Design review of a minibinder against a Rhizobiaceae monooxygenase

The target was antibiotic biosynthesis monooxygenase from Rhizobiaceae.

Target sequence: MSEIQNRRIFRVNRFAVPVEGREEFMALVHRTHEVIRAQPGFVDDLILEQASIAGLFNVITILQFEGEHALQPVIAAVAKSDEEAGIDRQALSRRLGVETNVGFYHRAVLQELLPA

Starting binder sequence: MTIEELFKAKLEGFTLDPDFYGQDEESYDSFLRYVLVHFIENHGISPRNRDAMARFEAVIEEMKARYRERLAARRAR

A model of the two together, with the target as the first chain:
């Protein structure tokens, strides 16, 4: 693994998606990921669903990019795609009752023990 | 320019739009700390350098204060 791969940024979205809105919300997720996959600096993505509906966050998406500078152009591309399609994703999420949490991560690596 | 001023300038190059980071300060904090980790690596700064890290933490707290103001302004609209 190159040191560049160890600097990857991961954006993790966690969604609480009510059953009634699941199909419509997931269509937006897949559309959004199609736009993102075409952007410079995109590395990989995961779209994850919980088999049980009992959990608070039942959909997780993970987006991996080469570095933090890739993120702003990606967000702009998604916003432009939404505008062209007439999509207001905030209004859609509010209508469907979707709750969202976002976090940013780097890959965890095991390190030699370091002196204190 | 001091090293912490350079760090602040780097952070100022990113948006403060809550649509990017999420509606809570912890999401923004996670992004700022990702950037800090790679900033200190790129500049050869030890994370055990207490004085440097304290100055970087002060910058993070300043940027988070700006983000809190942005979140409050969003809710007032």
């Amino acid at each position: 693994m190159s040191e560049i791969q160890n600097r990857r940024i991961f954006r993790v979205n966690r969604f609480a998606v009510p059953v009634e809105g699941r199909e419509e919300f997931m269509a937006l997720v897949h559309r959004t990921h199609e736009v993102i996959r075409a952007q410079p600096g995109f590395v990989d993505d995961l779209i994850l669903e919980q088999a049980s509906i009992a959990g608070l966050f039942n959909v997780i998406t993970i987006l991996q990019f080469e570095g933090e500078h890739a993120l702003q152009p990606v967000i702009a591309a998604v916003a432009k795609s939404d505008e062209e399609a007439g999509i207001d994703r905030q209004a859609l999420s509010r209508r469907l009752g979707v709750e969202t949490n976002v976090g940013f991560y780097h890959r965890a690596v095991l390190q030699e023990l370091l002196p204190a | 320019m001091t090293i912490e001023e350079l760090f602040k300038a780097k952070l100022e190059g990113f948006t403060l739009d809550p649509d990017f980071y999420g509606q809570d300060e912890e999401s923004y904090d996670s992004f700022l700390r990702y950037v800090l980790v790679h900033f200190i690596e790129n500049h050869g700064i030890s994370p055990r350098n207490r004085d440097a890290m304290a100055r970087f933490e002060a910058v993070i707290e300043e940027m988070k204060a700006r983000y809190r103001e942005r979140l409050a302004a969003r809710r007032a609209r």

All structures and binding effects described here were computed rather than measured, so each should be read as a prediction.

The first step examined Asn42Asp, in the binder's second helix, and predicted binding was essentially unaffected. The acid turned a hydrogen bond with target Arg7 into a salt bridge, and binder Asp24 gained a hydrogen bond to target Asn101. With no clear benefit, the starting design remained the parent, the best design so far and the basis for the next change.

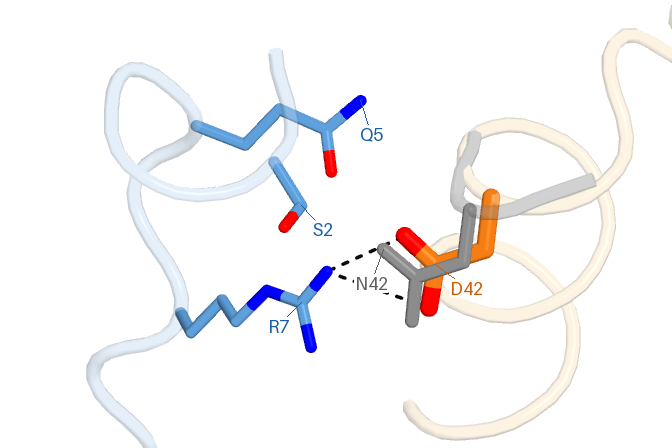
Asn42Asp near target Ser2, Gln5 and Arg7, with the old side chain gray, the new one orange and target residues blue. Here and below, any dashes link polar atoms that lie close in one sampled model; the discussion ignores those that don't recur across predictions.

Carrying Phe20Arg, in the loop between its first two helices, the binder was predicted to bind far worse than the parent. Phe20 had rested against target Gln72 and Ile75 while its backbone hydrogen-bonded to target Arg11. The variant could not be placed reliably, perhaps because it brought a positive charge to a partly hydrophobic site beside that arginine.

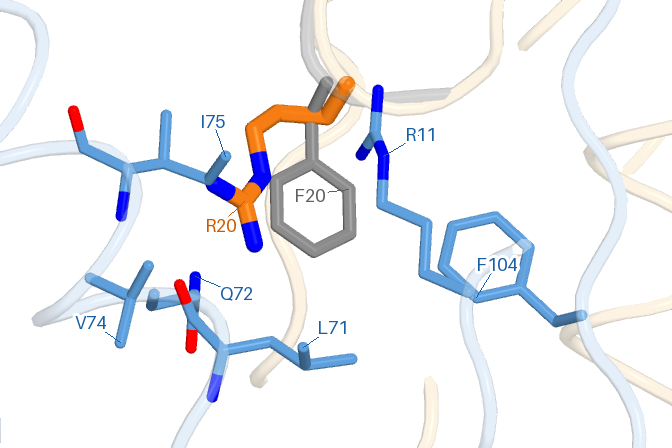
Phe20Arg overlaid on the parent's pose, with target Arg11, Leu71, Gln72, Ile75 and Phe104.

The next change modeled was Glu41Tyr, in the second helix, and it appeared to leave binding unaffected. The glutamate had only grazed target Arg7, whereas the tyrosine lay against target Leu113. That hydrophobic contact near the target's C-terminus seemed to add little, and the change was not kept.

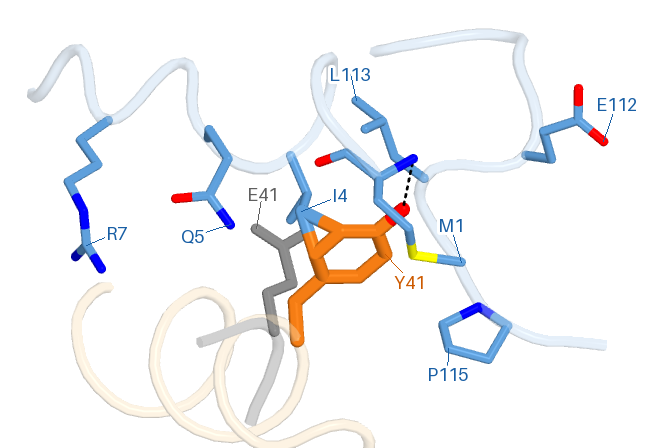
Glu41Tyr with target Arg7, Glu112 and Leu113.

In predicted binding, the loop change Tyr21Phe was a large improvement over the parent. Tyrosine had contacted target Phe104, and phenylalanine reached Ile75 as well. Removing the hydroxyl probably let the ring settle between these nonpolar side chains. Nearby, binder Lys10, Phe14 and Thr15 gained contacts with target Glu68, Leu71 and Gln72, respectively, although binder Phe31 left Glu68 and Asn42 lost its bond to target Arg7. This variant became the parent.

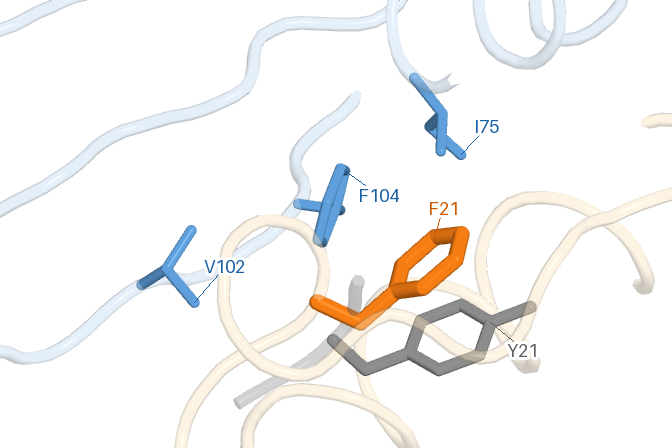
Tyr21Phe with target Ile75, Val102 and Phe104.

Val35His, in the second helix, was examined next, and it greatly diminished predicted binding. Both side chains touched target Glu68, but with histidine present, binder Lys10 and Phe14 lost their contacts with that glutamate, including the lysine's salt bridge. Phe14 picked up target Gln72 instead. The larger, more polar ring may have crowded this corner, and valine was retained.

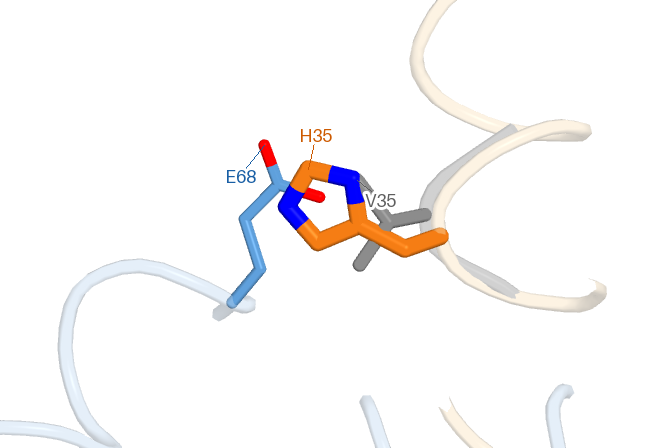
Val35His beside target Glu68.

With Ser27Val, early in the second helix, the binder was expected to bind worse than the parent. Serine had hydrogen-bonded to the backbone of target Val102, in a strand. Valine touched Val102 and Phe104 but had no hydroxyl to make that bond, and binder Ser30 also lost its bond to the backbone of target Phe104. Added packing apparently did not repay these losses, though other contacts along the helix changed too.

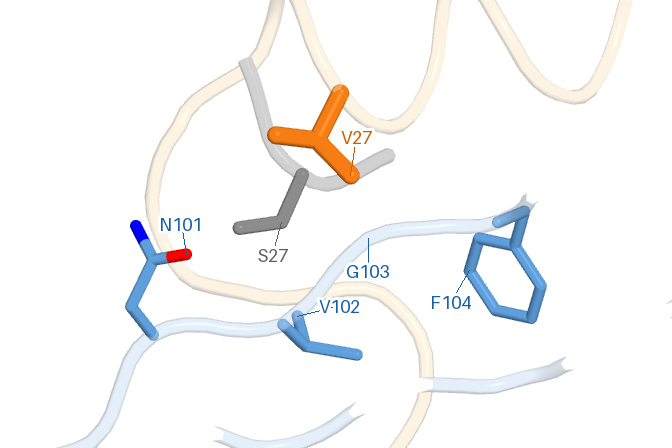
Ser27Val along target Asn101, Val102, Gly103 and Phe104.

The loop change Asp17Lys was then modeled, and it appeared to impair binding severely. Aspartate had lain against target Ile75, while the lysine variant had no dependable binding pose. That contact alone did not explain so large a loss, although the charge reversal might have disturbed the loop.

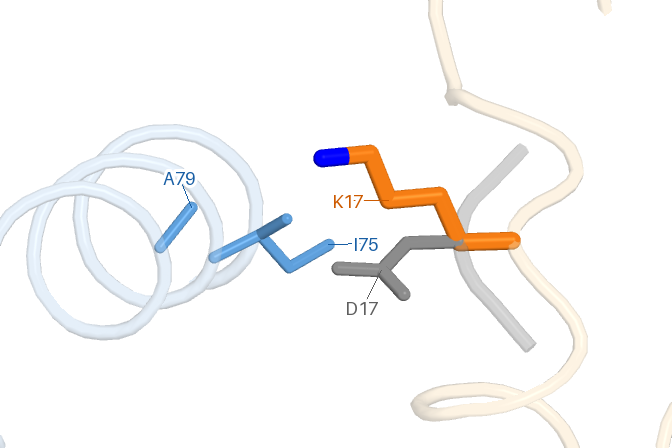
Asp17Lys with target Ile75 and Ala79.

For computed binding, Arg74Tyr in the third helix was an improvement over the parent. Both residues leaned on target Gln90, but the hydrogen bond to it now came from the binder's backbone. Binder Arg75 and Arg77 gained backbone hydrogen bonds to target Arg94, and Arg77 also bonded to Gln90, while binder Asp17 left target Ile75. An uncharged ring may have helped the binder's tail approach this arginine-bearing stretch. The change joined Tyr21Phe in the parent.

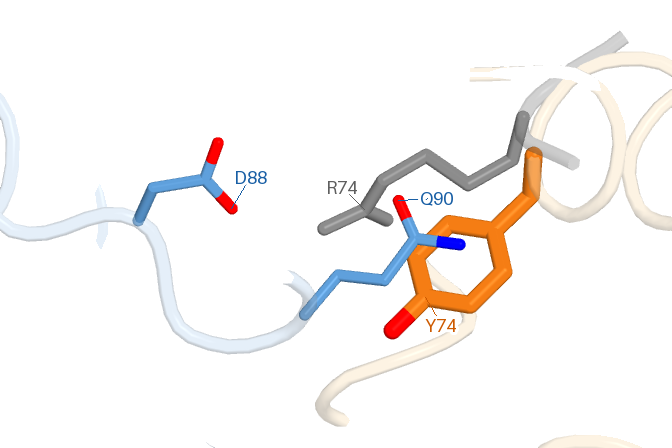
Arg74Tyr with target Asp88 and Gln90.

The following step examined Tyr34Val, in the second helix, which enhanced predicted binding. Tyrosine had hydrogen-bonded to the backbone of target Arg7 and touched Arg7, Arg8, Ile9, Glu68 and His106. Valine kept Ile9 and His106 and added target Phe104 and Tyr105, while binder Val37 also reached His106. The compact side chain plausibly let the helix sit more snugly on the target's strands. It was carried forward.

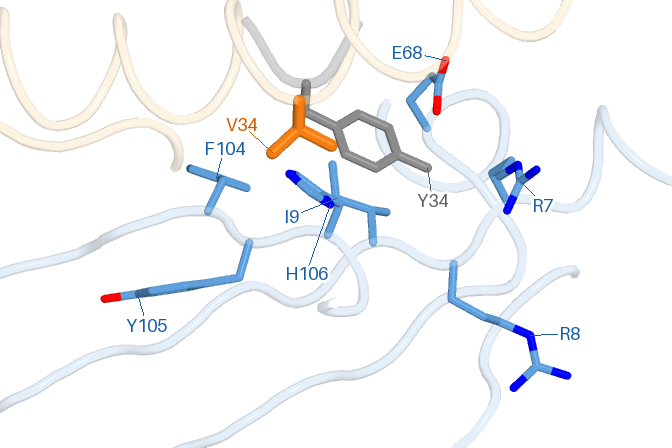
Tyr34Val among target Arg7, Ile9, Phe104, Tyr105 and His106.

Carrying Asn42Asp on this updated background, the binder was predicted to bind like the parent. Asn42 had no consistent partner by now, and aspartate settled against target Arg7 with a salt bridge. Again the pairing brought no clear gain, possibly because water competes well for charges at the rim of an interface. The parent was unchanged.

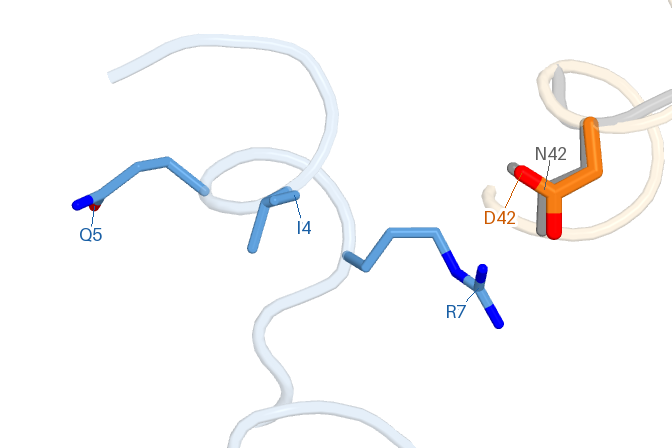
Asn42Asp with target Ile4, Gln5 and Arg7.

When Asp19Tyr was modeled in the loop, it appeared to impair binding. Tyrosine preserved the backbone hydrogen bond to target Arg11 and the contact with target Arg89, and even added a hydrogen bond to the latter. The contacts therefore did not account for the decline. One possibility was that a negative charge suited the space near those arginines.

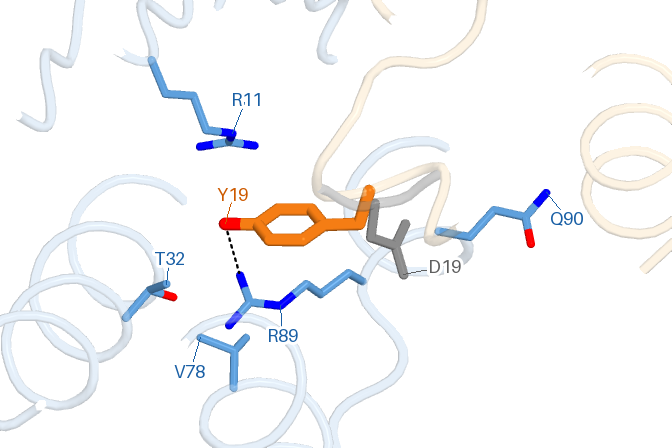
Asp19Tyr with target Arg11, Val78, Arg89 and Gln90.

In terms of predicted binding, Glu41Trp in the second helix was a large step backward. Glutamate had only brushed target Arg7, and tryptophan found no stable partner. The binder shifted on the target, and its Lys10 lost both packing and salt bridge with target Glu68. The cost seemed tied to that rearrangement more than to any contact the glutamate had made.

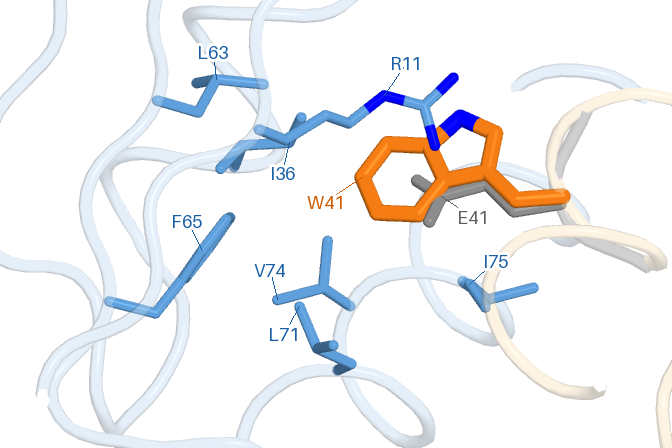
Glu41Trp, with the parent overlaid on the variant's pose, near target Arg11, Phe65, Leu71 and Ile75.

Tyr74Trp, in the third helix, was examined and left predicted binding about the same. Tryptophan reproduced the tyrosine's packing and backbone hydrogen bond with target Gln90. Either aromatic ring seemed adequate, and tyrosine stayed.

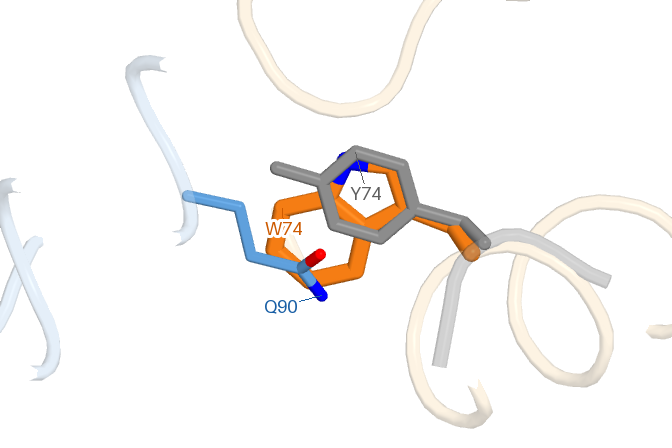
Tyr74Trp beside target Gln90.

With Gly22Trp in its loop, the binder was computed to bind far worse than the parent. Glycine had made glancing contact with target Val102, and tryptophan scarcely reached target Arg89. The binder moved, its Phe14 leaving target Leu71 and its Thr15 trading a hydrogen bond to target Gln72 for simple packing. The loop may have needed glycine's small size or backbone freedom.

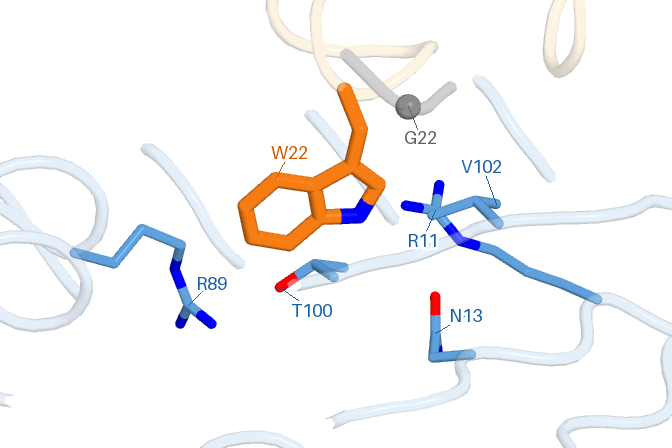
Gly22Trp with target Arg11, Arg89 and Val102.

Modeling His38Ala, in the second helix, suggested that it badly impaired binding. Histidine had spanned two parts of the target, lying against Arg7 and hydrogen-bonding to Glu68. A methyl group could hardly do either job, which may be why the variant found no well-defined position on the target.

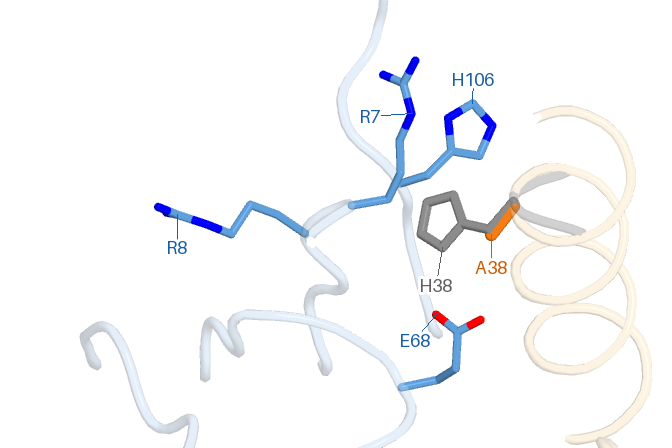
His38Ala overlaid on the parent's pose, with target Arg7, Arg8, Glu68 and His106.

In predicted binding, Glu41Arg was neither a gain nor a loss. In place of a marginal contact with target Arg7, this second-helix position made a hydrogen bond to the backbone of target Asn6 and a salt bridge with target Glu112. Binder His38 also reached target His106. As with tyrosine here, new contacts near the target's chain ends seemed to count for little, and the change was set aside.

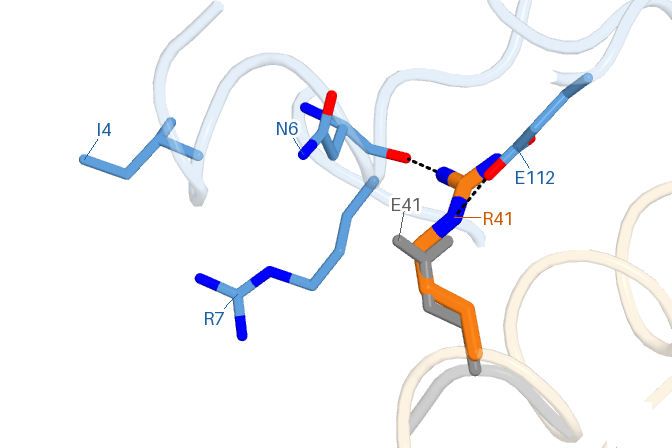
Glu41Arg with target Ile4, Asn6, Arg7 and Glu112.

Ser27Asp was examined in the second helix, and predicted binding was sharply diminished. Aspartate kept the contact with target Val102 and a bond to its backbone, and added a hydrogen bond to target Asn101, but binder Ser30 no longer rested on target Phe104. These modest differences did not explain the size of the loss. Partly burying a charge against the strand may have been costly.

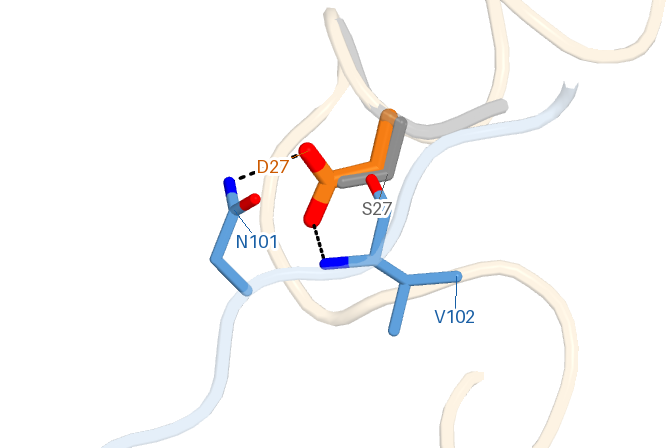
Ser27Asp with target Asn101 and Val102.

Carrying Lys10Arg in its first helix, the binder was expected to bind like the parent. Lysine had lain against target Glu68 and formed a salt bridge with it, whereas arginine made no lasting target contact. This suggested that the bridge was dispensable, and that its loss alone had not caused the declines with Val35His or Glu41Trp. The parent kept lysine.

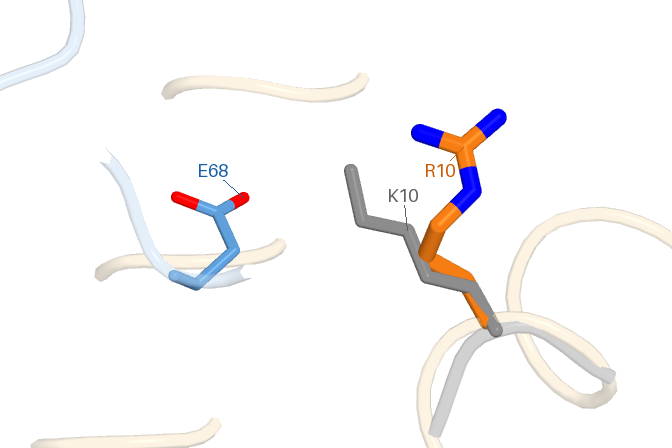
Lys10Arg with target Glu68.

The loop change Phe21Val was modeled and appeared to impair binding greatly. Phenylalanine had joined target Ile75 and Phe104, and with valine no trustworthy pose emerged. Although hydrophobic, valine was probably too short to fill the space between the target's helix and strand.

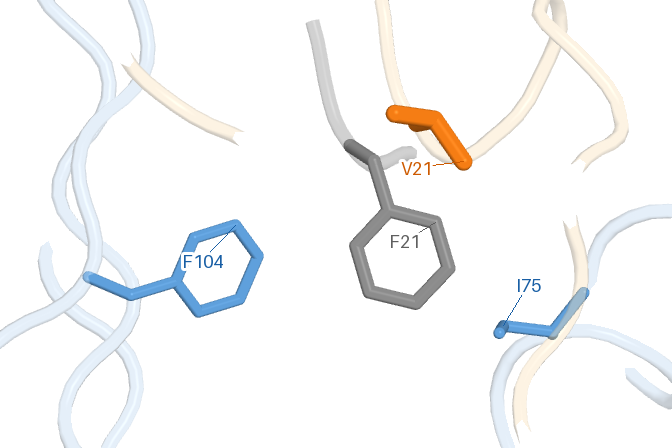
Phe21Val overlaid on the parent's pose, with target Ile75 and Phe104.

The best design of the series combined Tyr21Phe, Tyr34Val and Arg74Tyr. It was predicted to bind far better than the starting design, and its interface was modeled with confidence.

Final binder sequence: MTIEELFKAKLEGFTLDPDFFGQDEESYDSFLRVVLVHFIENHGISPRNRDAMARFEAVIEEMKARYRERLAAYRAR

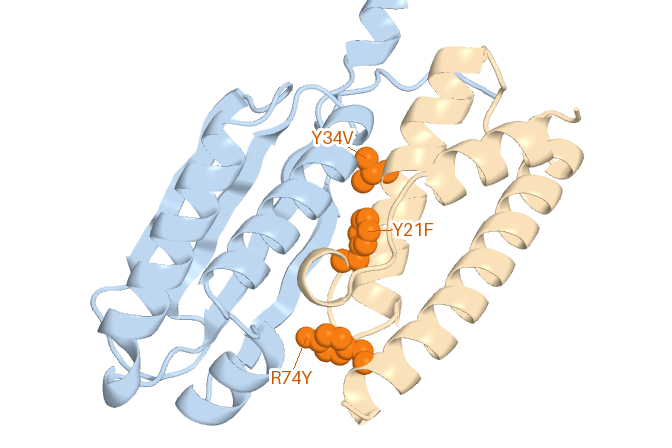
The whole final complex, with the target pale blue, the binder pale orange and the side chains from Tyr21Phe, Tyr34Val and Arg74Tyr as orange spheres.

Overall, the predictions favored a binder that covered the target's hydrophobic surface at Ile9, Leu71, Ile75 and Phe104. Binder Phe20 and Phe21 supplied nonpolar rings there, supported by Phe14 and Phe31, which were not varied. Along the second helix, the preferred residues were compact valines at 34 and 35, a histidine at 38 linking target Arg7 and Glu68, and a small, neutral serine at 27 that, like Ser30, hydrogen-bonded to the target's strand backbone. The loop did best with aspartates at 17 and 19 and glycine at 22, though each was compared with only one alternative. At binder position 74, either tyrosine or tryptophan suited target Gln90.

The predictions gave little reward for salt bridges from binder positions 10, 41 and 42. They argued against positive charge at 17 or 20, tyrosine at 19, a hydroxyl or a short side chain at 21, tryptophan at 22 or 41, valine or aspartate at 27, histidine at 35 and truncation at 38. What they favored was close nonpolar packing, with the hydrogen bonds to the target's strand left intact.